# Reading a minibinder's interface with a Nocardioides protein

The target is a limonene-1,2-epoxide hydrolase domain-containing protein from Nocardioides, possibly one domain of it: MTNVEVVEDFFAALAIADVPTGSALLAPEIEWLNTGLPTVRGRRVFGILKALPKLAFDFDFVMHEIDEDGETVRTQRTDVLRWGPLSSSFHVAGDFVVRDGKIHRWDDRYKMGEVISGFFKRVDGS

The starting design is a 66-residue, three-helix minibinder: MSKELKAEIKSEAEKLKESGEIKDENDIFVLIMDAVLDYAEGKISSEEFEKRLAEIEKMFREFKSR

Predicted complex (target, then binder):
Amino acid sequence: MTNVEVVEDFFAALAIADVPTGSALLAPEIEWLNTGLPTVRGRRVFGILKALPKLAFDFDFVMHEIDEDGETVRTQRTDVLRWGPLSSSFHVAGDFVVRDGKIHRWDDRYKMGEVISGFFKRVDGS
Amino acid sequence: MSKELKAEIKSEAEKLKESGEIKDENDIFVLIMDAVLDYAEGKISSEEFEKRLAEIEKMFREFKSR
């Protein structure tokens, strides 16, 4: 399984809330980085992934580009986050470090303003 | 399991409520997540949820205008 295939399978699993399959592709010492948020590591990443379906979290994505450069897989995506009545779609540039068929680092970079604006789709002009 | 995610969101949201300061858009996102969790767990009504979202949106728009 190529490093690109590992990342593709990971996102495919998340998009259907297949937490066991997605979690199996993460190294035990996985680091999850989100722009401007504290880094989440190891067991906490697995705990978050297990919790998301239970909290009505829904994830979807469109993979625009995915390329491998050594151990690094670089992606350009549109992600969609849904929580109950709220949804937002936004661009993400994500880099992954993959070793021995496992993701060791998941570094998503995006404009939080784009995410927030998506949740507040208003046209009143105030 | 969900306790870890909720605890992190709640902890960050509580700090923001106590300080009253929005440093970046991530702070706004945390407040949205906090409201979503309260609503999803039945702790607030749909009316209170809408009110909190409106307050958060106002905070976001004021932040962006600076």

The target's site is largely hydrophobic. The binder's first helix lies against target Ala51 and Leu55, while its second and third meet target Trp83, Leu86 and the helix running from Met112 to Phe120. Target Arg44 and Arg122 add positive charge.

Every structure and binding outcome here is computed, and none is measured. Each candidate makes substitutions in the working design, the best so far, and is compared with it.

## The second helix and the N-terminus

We begin with F29H. Binder Phe29 nestles among target Trp83, Met112, Val115, Ile116 and Phe119. The predicted effect is much weaker binding. The candidate has no reliable modelled placement, so new contacts cannot be read. Histidine's smaller, polar ring probably suits this greasy pocket poorly.

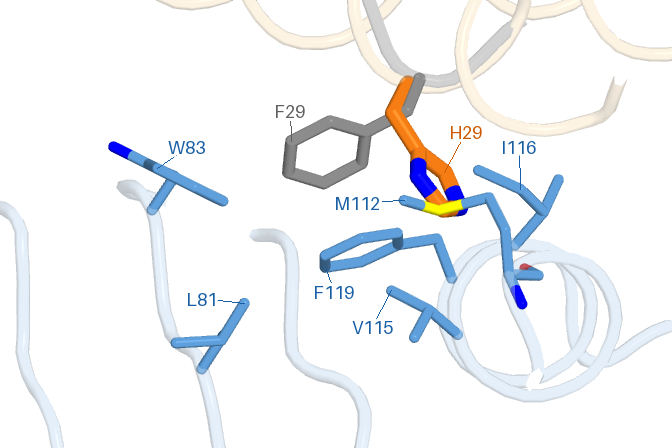
F29H overlaid on the working design's pose near target Trp83, Met112 and Phe119, with the old side chain gray, the new one orange and target residues blue. Only one of the repeated predictions is pictured each time, with dashes for its possible hydrogen bonds; the discussion ignores those that don't recur across predictions.

E25R reverses the charge of binder Glu25, which rests on target Met112 and Gly113. Our model suggests that it severely hinders recognition, and again the pose is uncertain. These target residues begin a helix, where exposed backbone NH groups tend to welcome a carboxylate, so a long, positive side chain may be a mismatch.

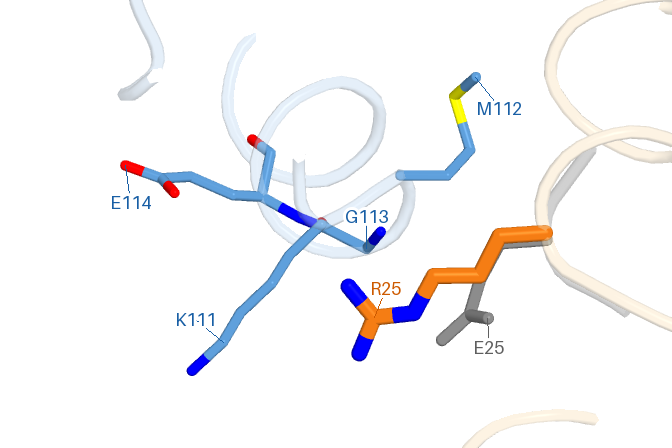
E25R overlaid on the working design's pose beside target Met112 and Gly113.

S2A removes the hydroxyl from binder Ser2, a neighbor of target Ala51. The takeaway is that predicted binding improves. Ala2 keeps that contact and adds target Lys54, while binder Phe60 gains target Gly113. A small nonpolar group plausibly fits better against the target's alanine. S2A enters the working design.

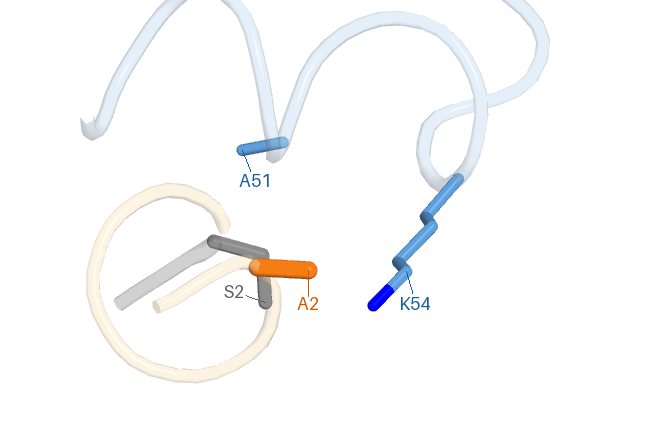
S2A beside target Ala51 and Lys54.

E25D shortens binder Glu25, which here touches target Met112 and Gly113 and hydrogen-bonds to the Gly113 backbone. Predicted affinity shows no real departure from the working design. Asp25 keeps the hydrogen bond and touches target Met112 and Ile116, so either acid seems able to fill the role. Glu25 stays.

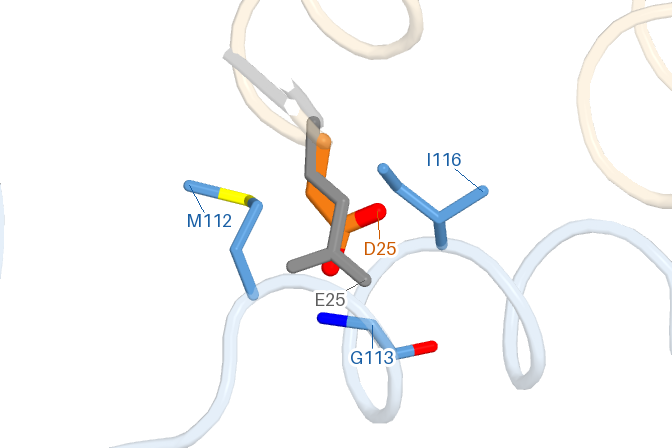
E25D beside target Met112, Gly113 and Ile116.

## Around target Phe119 and Phe120

E57A trims binder Glu57, which leans on target Phe120. The expected effect is weaker binding. Ala57 still touches that ring, but may cover it less well and cannot pair with target Arg122, a salt bridge seen in the starting model though not in the current one.

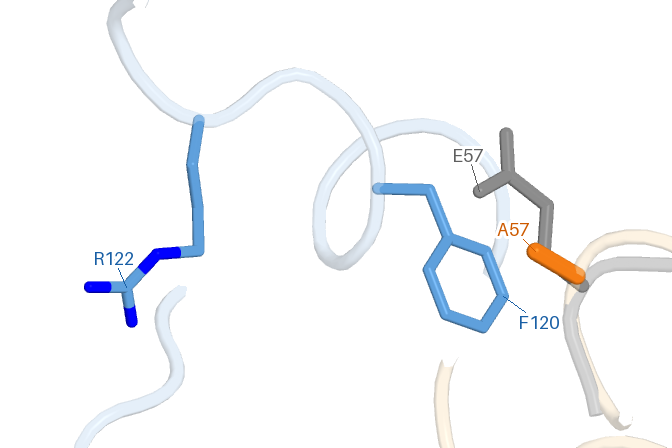
E57A near target Phe120 and Arg122.

The next candidate combines E25D and F29H, changing the binder's hydrogen-bond partner for target Gly113 and its ring against target Trp83, Met112 and Phe119. Our model suggests that the pair greatly hinders recognition, leaving no dependable pose. The separate substitutions point to His29 as the probable cause.

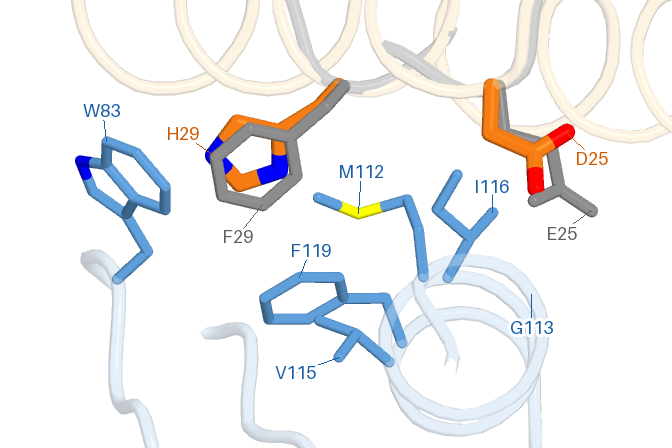
E25D and F29H overlaid on the working design's pose near target Trp83, Met112, Gly113 and Phe119.

I32L moves the branch point of binder Ile32, which sits against target Phe120. The takeaway is that predicted binding deteriorates. Leu32 only grazes target Phe119, and binder Val36 loses target Leu86. The two side chains are equal in size, so shape probably matters here.

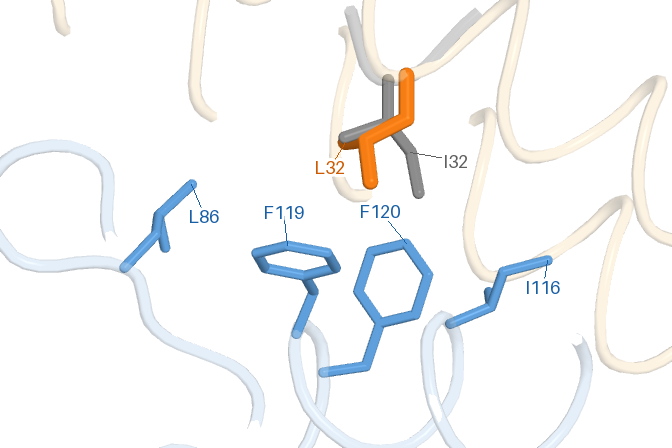
I32L among target Leu86, Ile116, Phe119 and Phe120.

## Target Trp83 and the Met112 helix

Y39R replaces binder Tyr39, which contacts target Pro85. Predicted affinity improves over the working design. Arg39 lies against target Trp83, as does binder Phe49, and binder Met33 and Val36 now reach target Phe57. Some contacts go, including binder Met33 with target Trp83 and binder Leu5 with target Leu55.

Arginine's long chain and flat, charged tip often sit well on a tryptophan ring, which may encourage this repacking. Y39R is carried forward.

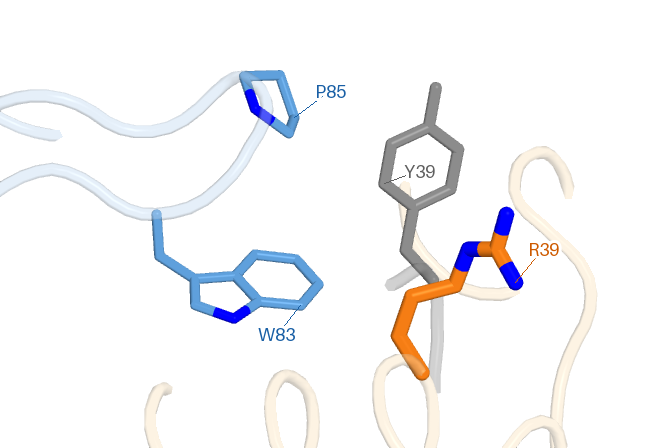
Y39R beside target Trp83 and Pro85.

E25D returns in this background, where binder Glu25 touches target Met112, Gly113 and Ile116. The computed effect is weaker binding. Asp25 keeps all three and adds a hydrogen bond to the Gly113 backbone, but binder Arg39 loses target Trp83, and binder Met33 and Val36 lose target Phe57. Those distant losses may outweigh the local gain.

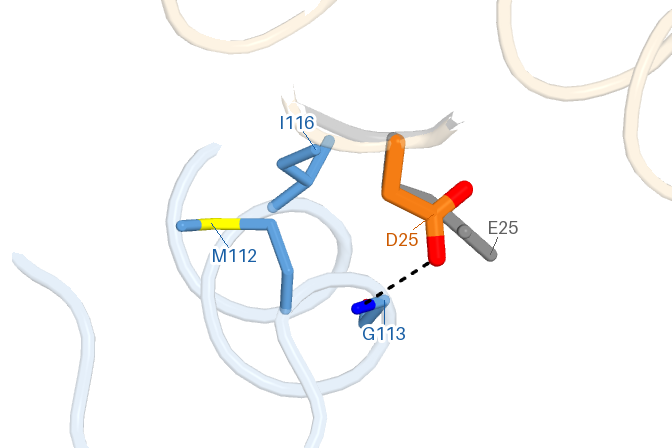
E25D with target Met112, Gly113 and Ile116.

E25D and F29H are then paired in the Arg39 design. Binder Glu25 has the same partners, and Phe29 meets target Met112, Val115 and Phe119. Our model suggests that recognition suffers badly. The binder shifts, putting Asp25 on target Gly36 and His29 on target Leu37, while binder Ile28 and Ile32 lose target Ile116 and Phe120. This again fits a pocket that disfavors a polar ring.

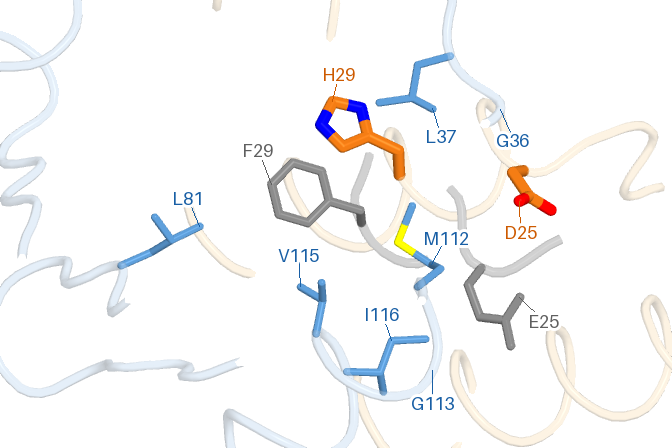
E25D and F29H with target Gly36, Leu37, Met112 and Ile116.

## The rim of the interface

K3E reverses the charge of binder Lys3, which has no persistent target contact. The takeaway is that predicted binding declines. Glu3 has no such contact either, yet target Trp83 trades binder Arg39 and Phe49 for Phe29 and Met33, and binder Val36 loses target Phe57. Local contacts do not explain this change.

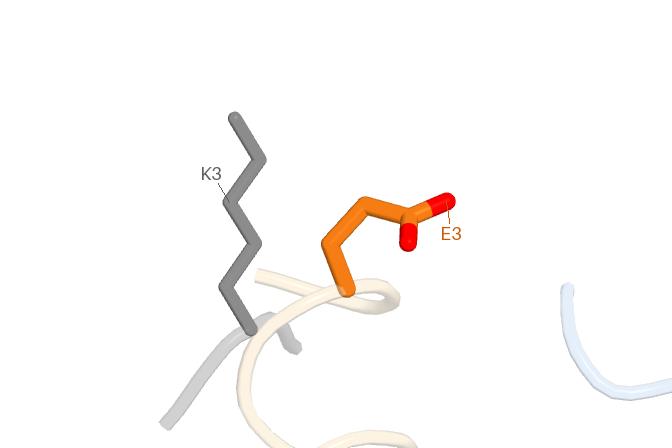
K3E, with no target residue close enough to be drawn.

R61K alters binder Arg61, which sits near the similarly charged target Arg122. Predicted affinity falls below that of the working design. Lys61 has no stable target partner, and binder Met33 and Val36 lose target Phe57 while Arg39 loses target Trp83. How the substitution causes this is unclear.

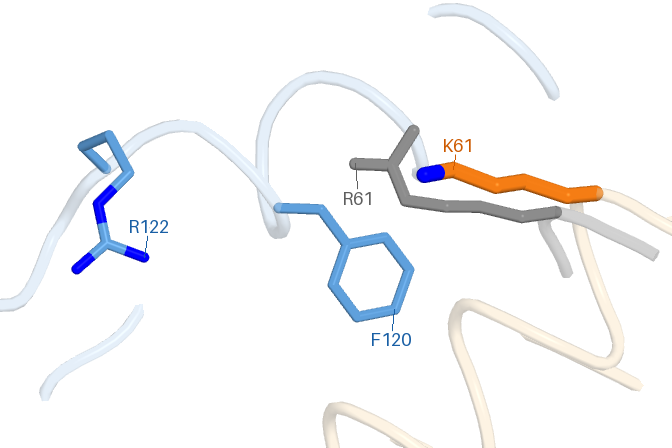
R61K near target Phe120 and Arg122.

L37Q puts an amide in place of binder Leu37, which meets target Leu55. The predicted effect is weaker binding. Gln37 makes no lasting contact, and the same Phe57 and Trp83 contacts disappear, though binder Leu5 and Lys6 pick up target Leu55. A polar group is probably a poor replacement in a leucine pair.

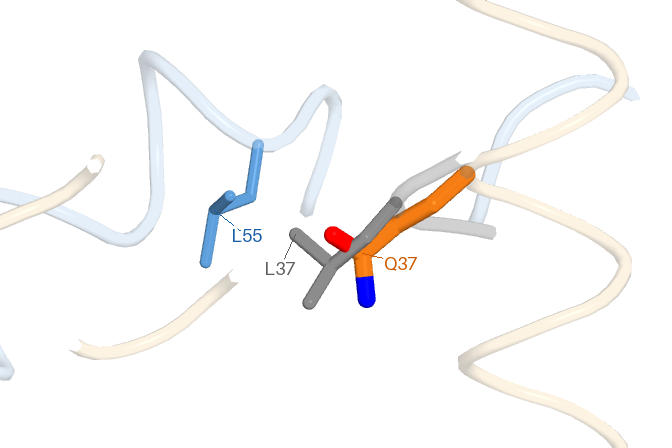
L37Q beside target Leu55.

## The first two helices and target Arg122

L16I comes together with E25D. Binder Leu16 has no regular target contact, while Glu25 touches target Met112, Gly113 and Ile116. Our model suggests that the pair enhances recognition. Ile16 also stays off the target, and Asp25 keeps Met112 and Gly113 while hydrogen-bonding to the Gly113 backbone. Binder Lys6 gains target Leu55, and binder Ala40 gains target Trp83.

E25D alone fares worse in this background, so Ile16 seems to matter, perhaps through the binder's internal packing. L16I is never tested by itself, however, so the gain belongs to the pair. Both substitutions are kept.

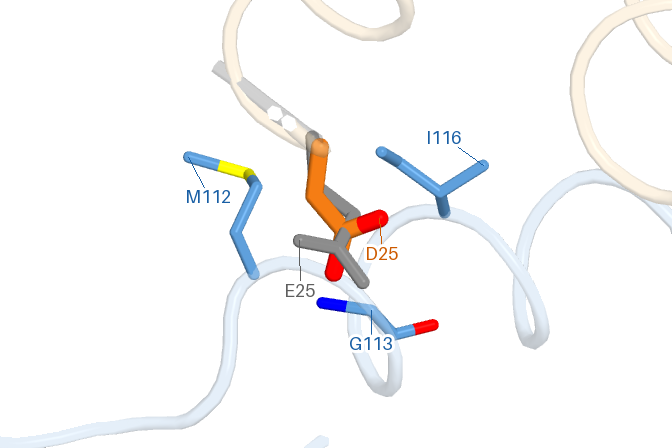
E25D, from the L16I and E25D candidate, beside target Met112, Gly113 and Ile116.

R61L removes the positive charge that binder Arg61 holds near target Arg122. The takeaway is that predicted binding deteriorates sharply. Leu61 finds no consistent partner, binder Met33 loses target Phe57, and binder Arg39 loses target Trp83. Relieving an apparent repulsion does not help. Since lysine also falls short, arginine may have a structural role that these contacts do not reveal.

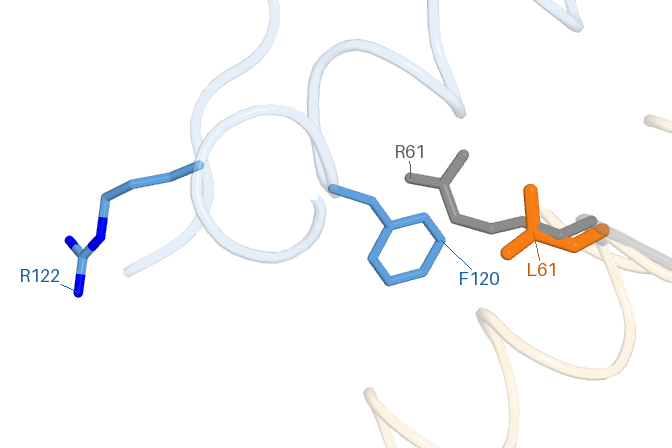
R61L near target Phe120 and Arg122.

L5I and N26K change binder Leu5, which only brushes target Ala51 and Leu55, and binder Asn26, which touches target Leu37. Predicted affinity declines from the working design. Ile5 meets target Ile48, Lys26 keeps target Leu37, and binder Ala40 loses target Trp83. That loss may contribute, but the effects of the two substitutions cannot be separated.

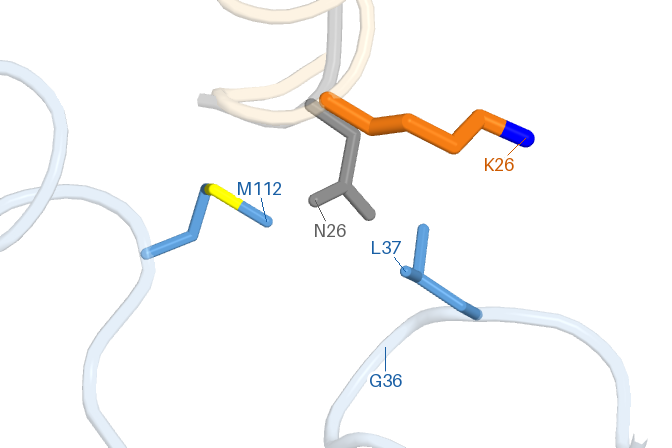
N26K, from the L5I and N26K candidate, near target Gly36, Leu37 and Met112.

## The whole interface

The best design carries S2A, L16I, E25D and Y39R. It has a confidently modelled interface and is predicted to bind far better than the start.

Its sequence is: MAKELKAEIKSEAEKIKESGEIKDDNDIFVLIMDAVLDRAEGKISSEEFEKRLAEIEKMFREFKSR

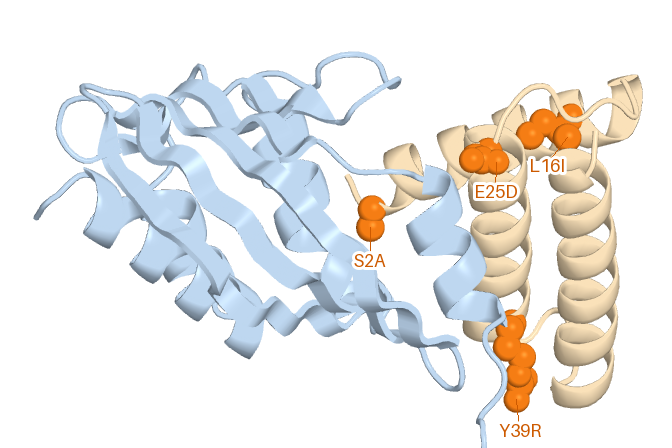
The final complex, with the target pale blue, the binder pale orange and side chains that differ from the start as orange spheres.

The predictions favor a hydrophobic center, with binder Phe29 in the pocket formed by target Met112, Val115, Ile116 and Phe119, Ile32 against target Phe120, and Leu37 against target Leu55. Binder Ile28, Ile56 and Phe60 extend this packing, though they are never varied. The models also favor binder Arg39 on target Trp83, accompanied by binder Met33 and Val36 on target Phe57.

Around that center, they prefer a small nonpolar residue at binder position 2 and an acid at 25 for the target's Gly113 backbone, with aspartate ahead only alongside Ile16. They retain binder Lys3, Glu57 and Arg61, with Glu57 salt-bridged to target Arg122 in the final model.

The predictions argue against histidine at binder position 29, glutamine at 37, arginine at 25 and leucine at 32. They also caution against treating a residue as free to change just because it makes little contact with the target.